Q: The target is a toxin-antitoxin system TumE family protein from Gammaproteobacteria.

Target sequence: MNPDQGMENLLEMNGWIIQQERGYWVRLEAWRVEPSEHIPHGIRYNLTLHDHHNQRLMGFDNAHVPKAGRKRGYKGRIVEYDHQHTDMNCKGEPYCFESPAQLIEDFWTAVDDCLKKHGVIG

Starting binder: MELSKEEKRNQIISKAVQIIKAAMEKEGEIPPSSFSLLKYAFTAIDFIKKQLKKLGLKDITLEEVIEEVMKENGVTIEITKDKKKKKKKQ

In silico complex, binder last:
Amino acid sequence: MNPDQGMENLLEMNGWIIQQERGYWVRLEAWRVEPSEHIPHGIRYNLTLHDHHNQRLMGFDNAHVPKAGRKRGYKGRIVEYDHQHTDMNCKGEPYCFESPAQLIEDFWTAVDDCLKKHGVIG
Amino acid sequence: MELSKEEKRNQIISKAVQIIKAAMEKEGEIPPSSFSLLKYAFTAIDFIKKQLKKLGLKDITLEEVIEEVMKENGVTIEITKDKKKKKKKQ
Repeated sequence: MNPDQGMENLLEMNGWIIQQERGYWVRLEAWRVEPSEHIPHGIRYNLTLHDHHNQRLMGFDNAHVPKAGRKRGYKGRIVEYDHQHTDMNCKGEPYCFESPAQLIEDFWTAVDDCLKKHGVIG
Repeated sequence: MELSKEEKRNQIISKAVQIIKAAMEKEGEIPPSSFSLLKYAFTAIDFIKKQLKKLGLKDITLEEVIEEVMKENGVTIEITKDKKKKKKKQ
């Protein structure tokens, strides 16, 4: 058996809050649920980026399944929270979950893109 | 020779830094941004966990090692755990 090492790693990070310089921070939440038609991989997650005012700038989650998409196998959503600006990066685009490792890579890539748009990093 | 806890910890950190550098080279990204470096630090999580267990380092946390690995790459972060919030919504 090749257990999802990415799965166990993602679950290990559950509850982590990662703070960096300049007051931006990330929250990682992930927990195992019973696999279902909607969540065949059995992972619920909520991964978010926040600014130094604790405003959520963006996030990846599958805890909020659109009512229309429940029956259509919706697998996740990139969600940005308005921080009084319209320059947030994701507007609820569907996210196709491939693996826990890919989710982590995609999340950090999106964090990097968001911080670049806000001029926090080059 | 028998290594101290601190020497074992430093060996884990050094090897994890090497794993991270190899991952960056594989993707062609050589000086990552501060958060991009975290992307690669998480690829070393399985190695760090296995080494902590293999070397019997029960009082050294995964978070602590990652913080040191990031520091070795010039990035200061702080990892804390907040287990009480979003978990109760399930």

A: Every structure and outcome here is a model's prediction, not a laboratory measurement.

Q: What does S34M/K81A/D82S do to the binder?

A: It is predicted to be neutral, so the start remains the incumbent. M34 settles against target Q20, R22, Y24, V120 and I121, but A81 only grazes target W16, and S82 loses the salt bridge to target R27. Gains and losses may cancel.

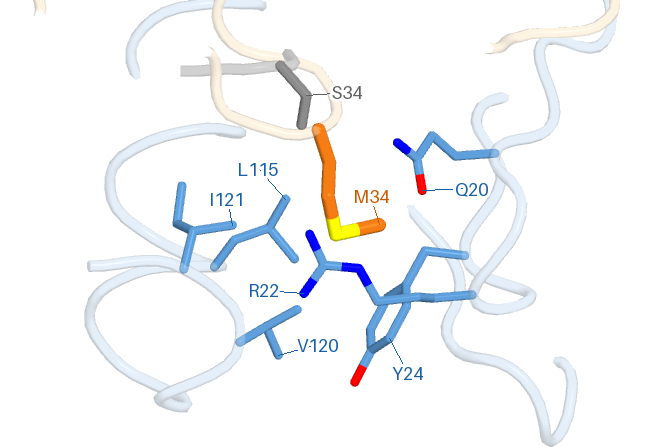
S34M, with the old side chain gray, the new one orange, and target residues including Q20, Y24 and I121 blue. Each close-up shows one of several predicted models, with close polar atoms joined by dashes; the text follows the consensus of the predictions, so the two can differ.

Q: And K39F/I66E/K89Q?

A: Computed binding goes down. K39 rests on target W108 and I66 on target W16; neither replacement keeps a steady contact, and the binder shifts. Losing both tryptophan contacts is a plausible cause. Position 89 stays uninvolved.

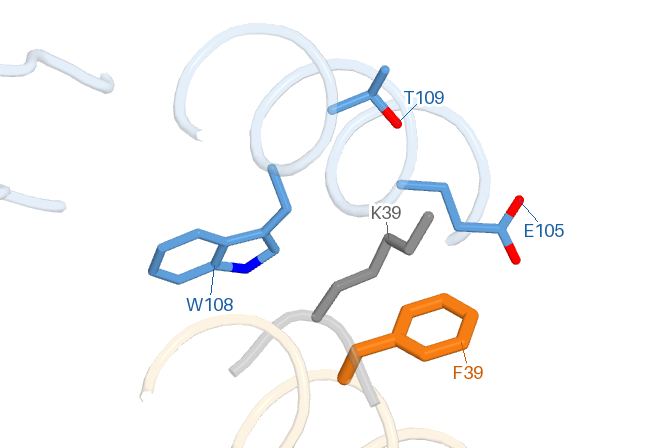
K39F beside target E105, W108 and T109.

Q: How does S36V/K49E fare?

A: This variant is predicted to bind worse. Valine lacks the hydroxyl with which S36 hydrogen-bonds to target D112. E49 gives up a hydrogen bond to target N9 and brings negative charge near target E12, probably repelling it.

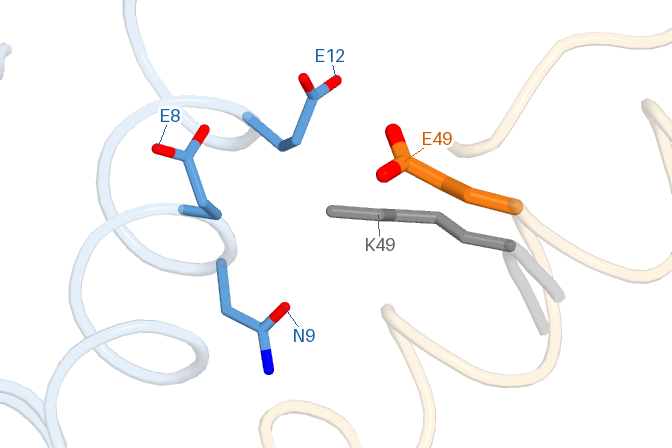
K49E with target E8, N9 and E12.

Q: What about D46P/K49Q/I79F?

A: The combination is predicted to be deleterious. P46 still touches target Q5, and F79 still covers target W16 and I18. However, Q49 loses the hydrogen bond to target N9, and binder D82 lets go of target G15 and R27. No single swap can be blamed.

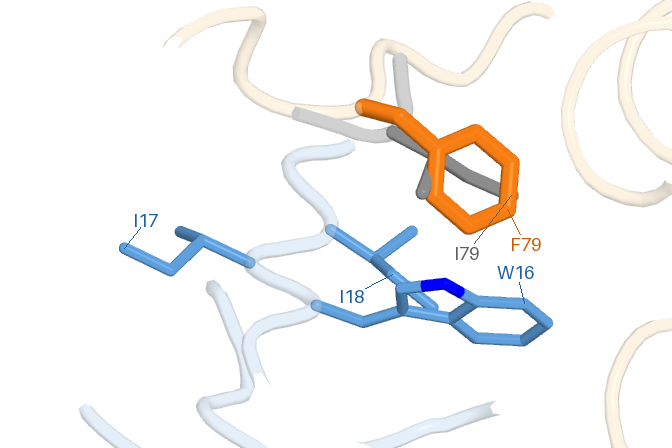
I79F by target W16, I17 and I18.

Q: Next is F42I/I45H/I77L.

A: Computed binding holds level, and the incumbent stays. F42 fills a hydrophobic patch of target M13, W16, I18, I104 and W108, which the smaller I42 hardly reaches. H45 hydrogen-bonds to target N9, L77 keeps target I18, and the binder repositions. The large aromatic appears dispensable.

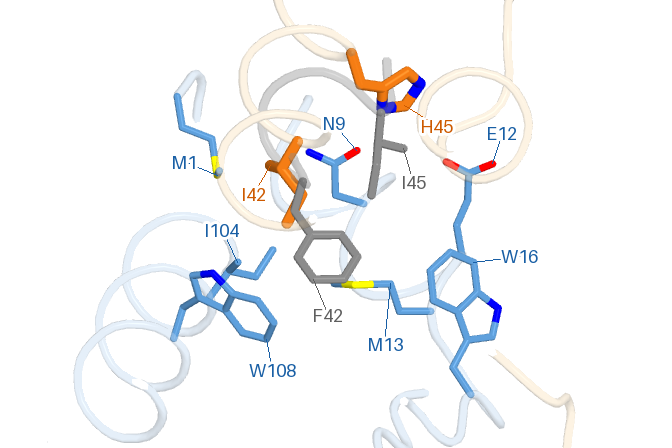
F42I/I45H amid target N9, M13, W16, I104 and W108.

Q: What comes of D46P/E63V/I66V?

A: These swaps are predicted to be neutral and are not kept. P46 retains target Q5. V63 touches target W16 without the former hydrogen bond, while the shorter V66 loses that tryptophan. Binder F35 picks up target W25, perhaps compensating.

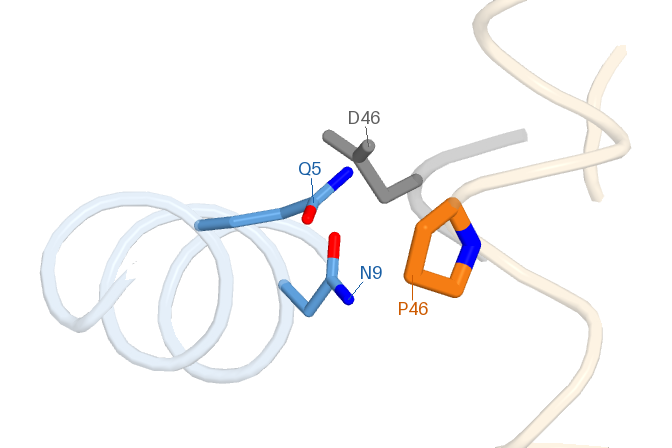
D46P near target Q5 and N9.

Q: And F42I/K49N?

A: It is predicted to bind better and becomes the incumbent. Of the hydrophobic patch, I42 keeps only target I104, while N49 hydrogen-bonds to target Q5 in place of N9. The binder shifts, and its S34 gains a hydrogen bond to target Q20. The new seating may matter more than either side chain.

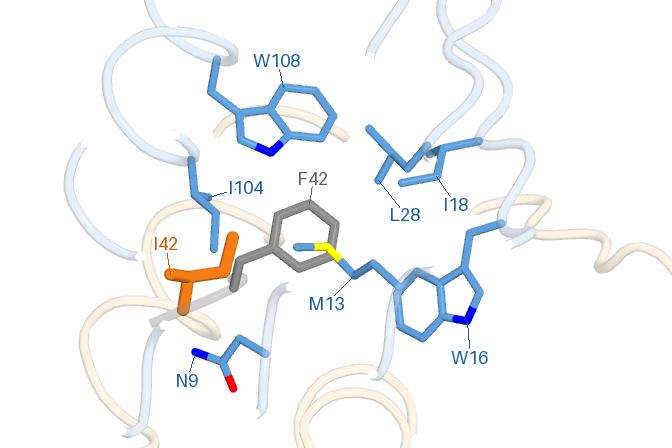
F42I among target M13, W16, I104 and W108.

Q: What does F35P/I45V/T80E do on that background?

A: Computed binding goes up, and all three carry forward. Where F35 touches target W108 and D112, P35 nestles against V111, D112 and L115; proline often suits a helix's first turn. V45 keeps target Q5, and E80 keeps the backbone bond to target I17. Binder K39 gains a hydrogen bond to target T109, so credit is hard to assign.

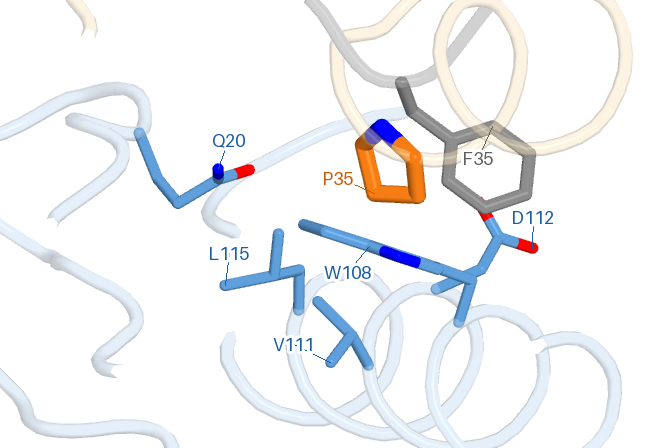
F35P with target W108, V111, D112 and L115.

Q: How about D46P/L62S?

A: Computed binding drops sharply. P46 loses target Q5. S62 trades leucine's contact with target M13 for side-chain hydrogen bonds to N9 and E12. The binder moves, pulling its P35 off target V111 and D112. Proline may distort this helix, though the earlier background tolerates it.

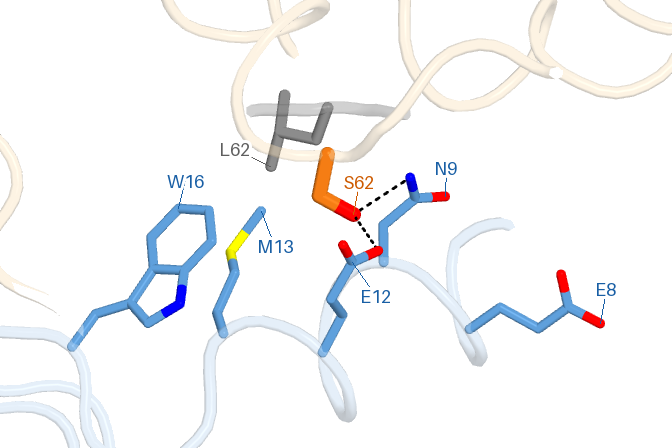
L62S beside target N9, E12, M13 and W16.

Q: What happens with I77Y/E78D/K87G?

A: It is predicted to bind far worse, with no reliable placement on the target. In the incumbent, I77 brushes target I18 and Q19, E78 pairs its backbone with Q19, and K87 has no steady partner. The swaps might disturb that pairing, but the new contacts are unknown.

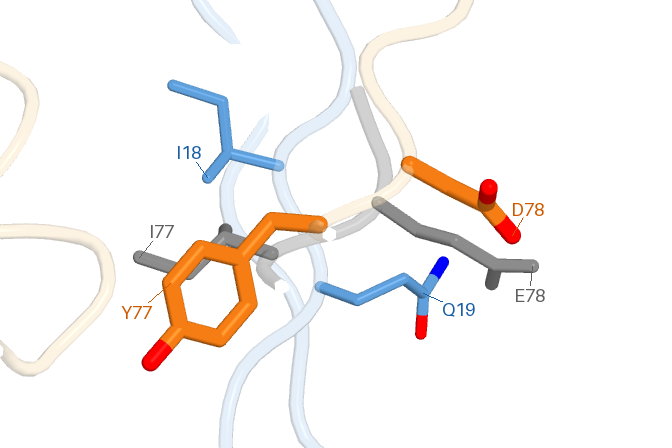
I77Y/E78D near target I18 and Q19.

Q: And K39R/L62S/V65A?

A: This is predicted to be strongly deleterious, and the model cannot settle on a complex. The swaps alter K39, which meets target W108 and T109, and L62, which meets target N9, M13 and W16. V65 has no steady target contact but might support the fold. The cause remains unresolved.

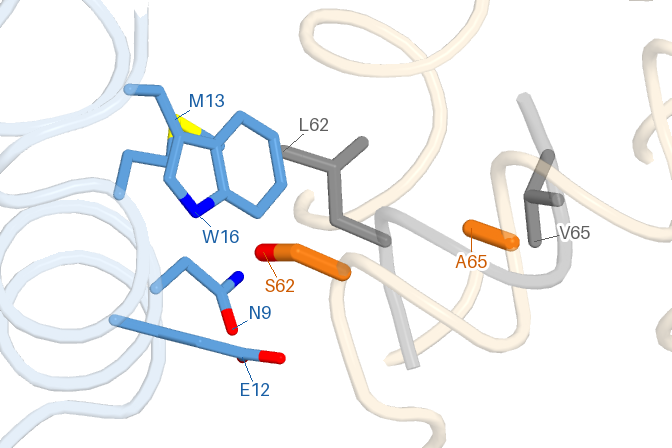
L62S/V65A with target N9, E12, M13 and W16.

Q: What about V45K/K81Y/D82N?

A: Computed binding falls. K45 exchanges valine's contact with target Q5 for a hydrogen bond to N9 and a salt bridge to E12, and Y81 keeps target W16. But N82 loses the backbone bond to target G15, and binder N49 loses Q5, possibly outweighing those gains.

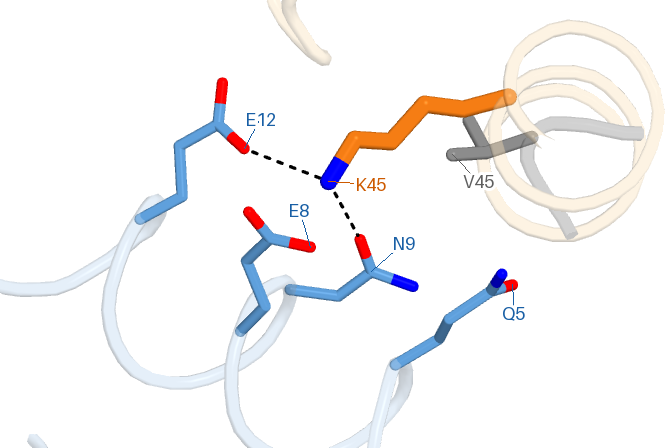
V45K facing target Q5, N9 and E12.

Q: Does D59P/E80D/K85L change anything?

A: It is predicted to be neutral, leaving the incumbent in place. Binder loop positions 59 and 85 have no steady contact before or after. D80 preserves the bond to target I17, which runs through the backbone.

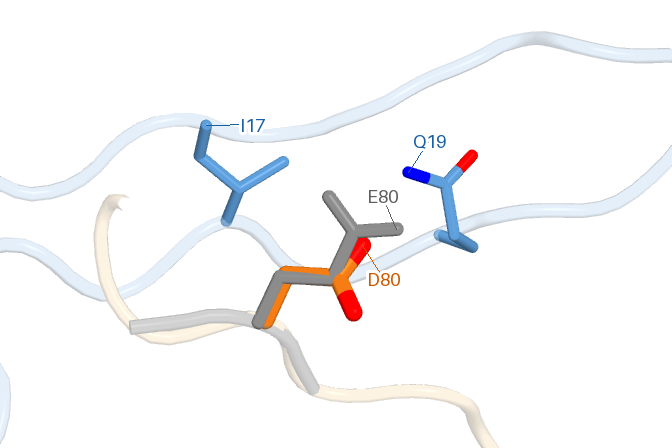
E80D alongside target I17 and Q19.

Q: How does P35H/E63N/E78L fare?

A: The variant is predicted to bind worse. H35 hydrogen-bonds to target E105 and D112 but leaves the nonpolar V111 and L115, and binder K39 loses target W108 and T109. N63 removes a like charge near target E12, and L78 keeps target Q19, so suspicion falls mainly on the histidine.

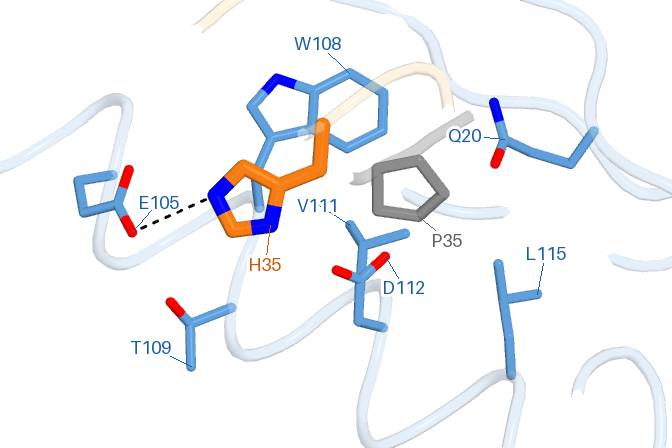
P35H among target E105, W108, V111, D112 and L115.

Q: And S4T/K39R?

A: Computed binding is essentially unchanged, so neither is kept. Binder position 4 stays out of contact. R39 loses the hydrogen bond to target T109 but still lies on W108, suggesting that either long, positive side chain suits that ring.

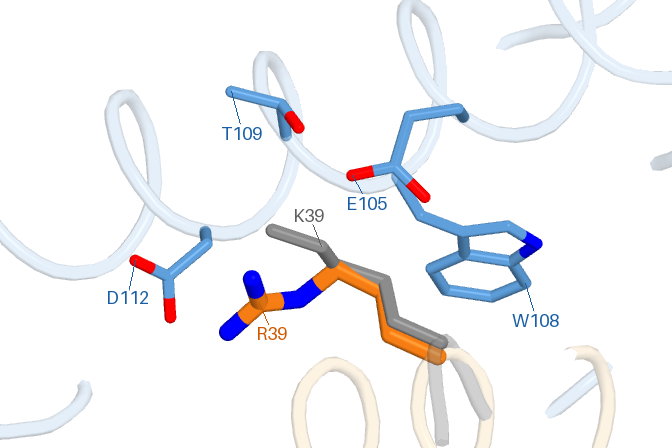
K39R by target E105, W108 and T109.

Q: What does T43R/D59P/L62S do?

A: The set is predicted to be beneficial and becomes the incumbent. T43 has no steady partner, whereas R43 reaches target E105 and forms a salt bridge. S62 gives up leucine's nonpolar contacts and hydrogen-bonds to target N9 and E12, while P59 stays clear. Since L62S also appears in two much poorer variants and D59P in a neutral one, arginine is the likeliest contributor, though it is never tested alone.

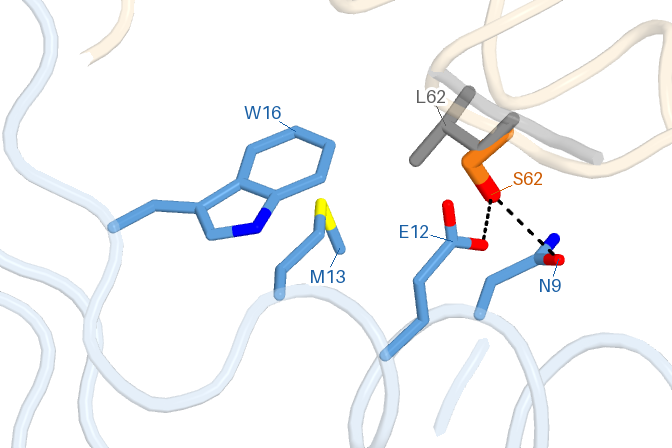
L62S with target N9, E12, M13 and W16.

Q: What about K39F/I77E/D82E?

A: Computed binding plunges, and no trustworthy arrangement emerges. Phenylalanine cannot reproduce K39's hydrogen bond to target T109 or its charge near E105. E77 puts an acid where isoleucine skims target I18, and E82 lengthens the side chain that pairs with target R27. Any of these could contribute.

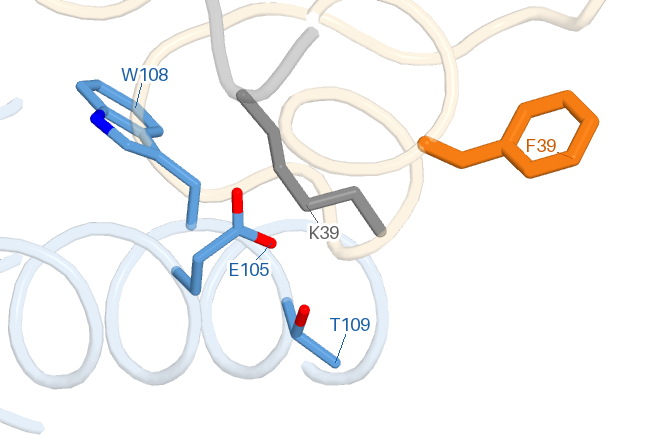
K39F, overlaid on the earlier design's pose, with target E105, W108 and T109.

Q: And V45K/E80P?

A: It is predicted to bind much worse. K45 leaves target Q5 and again bonds to N9 and E12, while binder N49 again loses Q5. P80 loses the backbone bond to target I17. Proline has no amide hydrogen to donate, so broken strand pairing is a likely explanation.

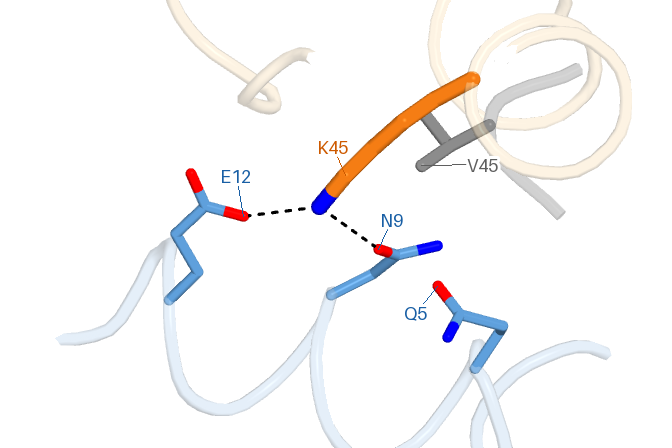
V45K beside target Q5, N9 and E12.

Q: Which design comes out best overall?

A: The one carrying F35P/F42I/T43R/I45V/K49N/D59P/L62S/T80E. It is predicted to bind far better than the start, with a confidently modelled interface.

Final binder: MELSKEEKRNQIISKAVQIIKAAMEKEGEIPPSSPSLLKYAIRAVDFINKQLKKLGLKPITSEEVIEEVMKENGVTIEIEKDKKKKKKKQ

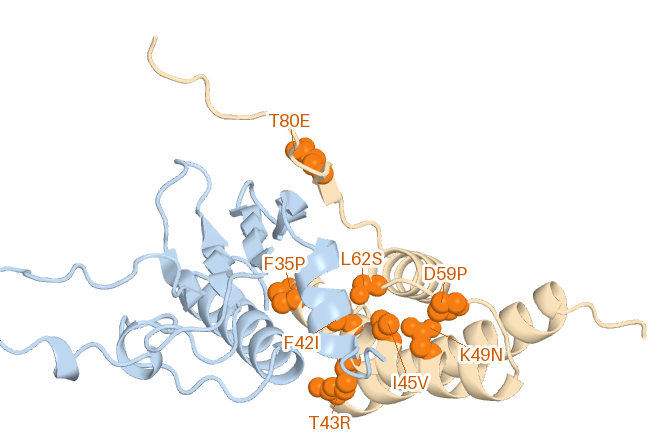
The final complex, with the target pale blue, the binder pale orange, and side chains that differ from the start as orange spheres.

Q: What does this target want from a binder?

A: The predictions favor a helix laid across the target's helices, plus an extended segment pairing with its strand. Swaps come in groups, so individual preferences are inferences.

On the binder's helix, they favor proline at 35 against target V111 and L115, lysine or arginine at 39 over W108, and arginine at 43 opposite E105. Modest nonpolar side chains suffice at 42 and 45, near target I104 and Q5 respectively. Small polar residues at binder 33, 34 and 49 supply hydrogen bonds to target D112, Q20 and Q5.

Binder 78, 80 and 82 bond through the backbone to target Q19, I17 and G15, with aspartate at 82 also reaching R27. Binder I66, I79 and K81 cover target W16. Serine at 62 can bond to target N9 and E12, but appears to depend on the swaps accompanying it.

The predictions disfavor variants with proline at 80, phenylalanine at 39, histidine at 35, lysine at 45, glutamate at 49, or tyrosine or glutamate at 77. Proline at 46 is risky, and an added polar contact is no guarantee of better computed binding when existing ones are lost.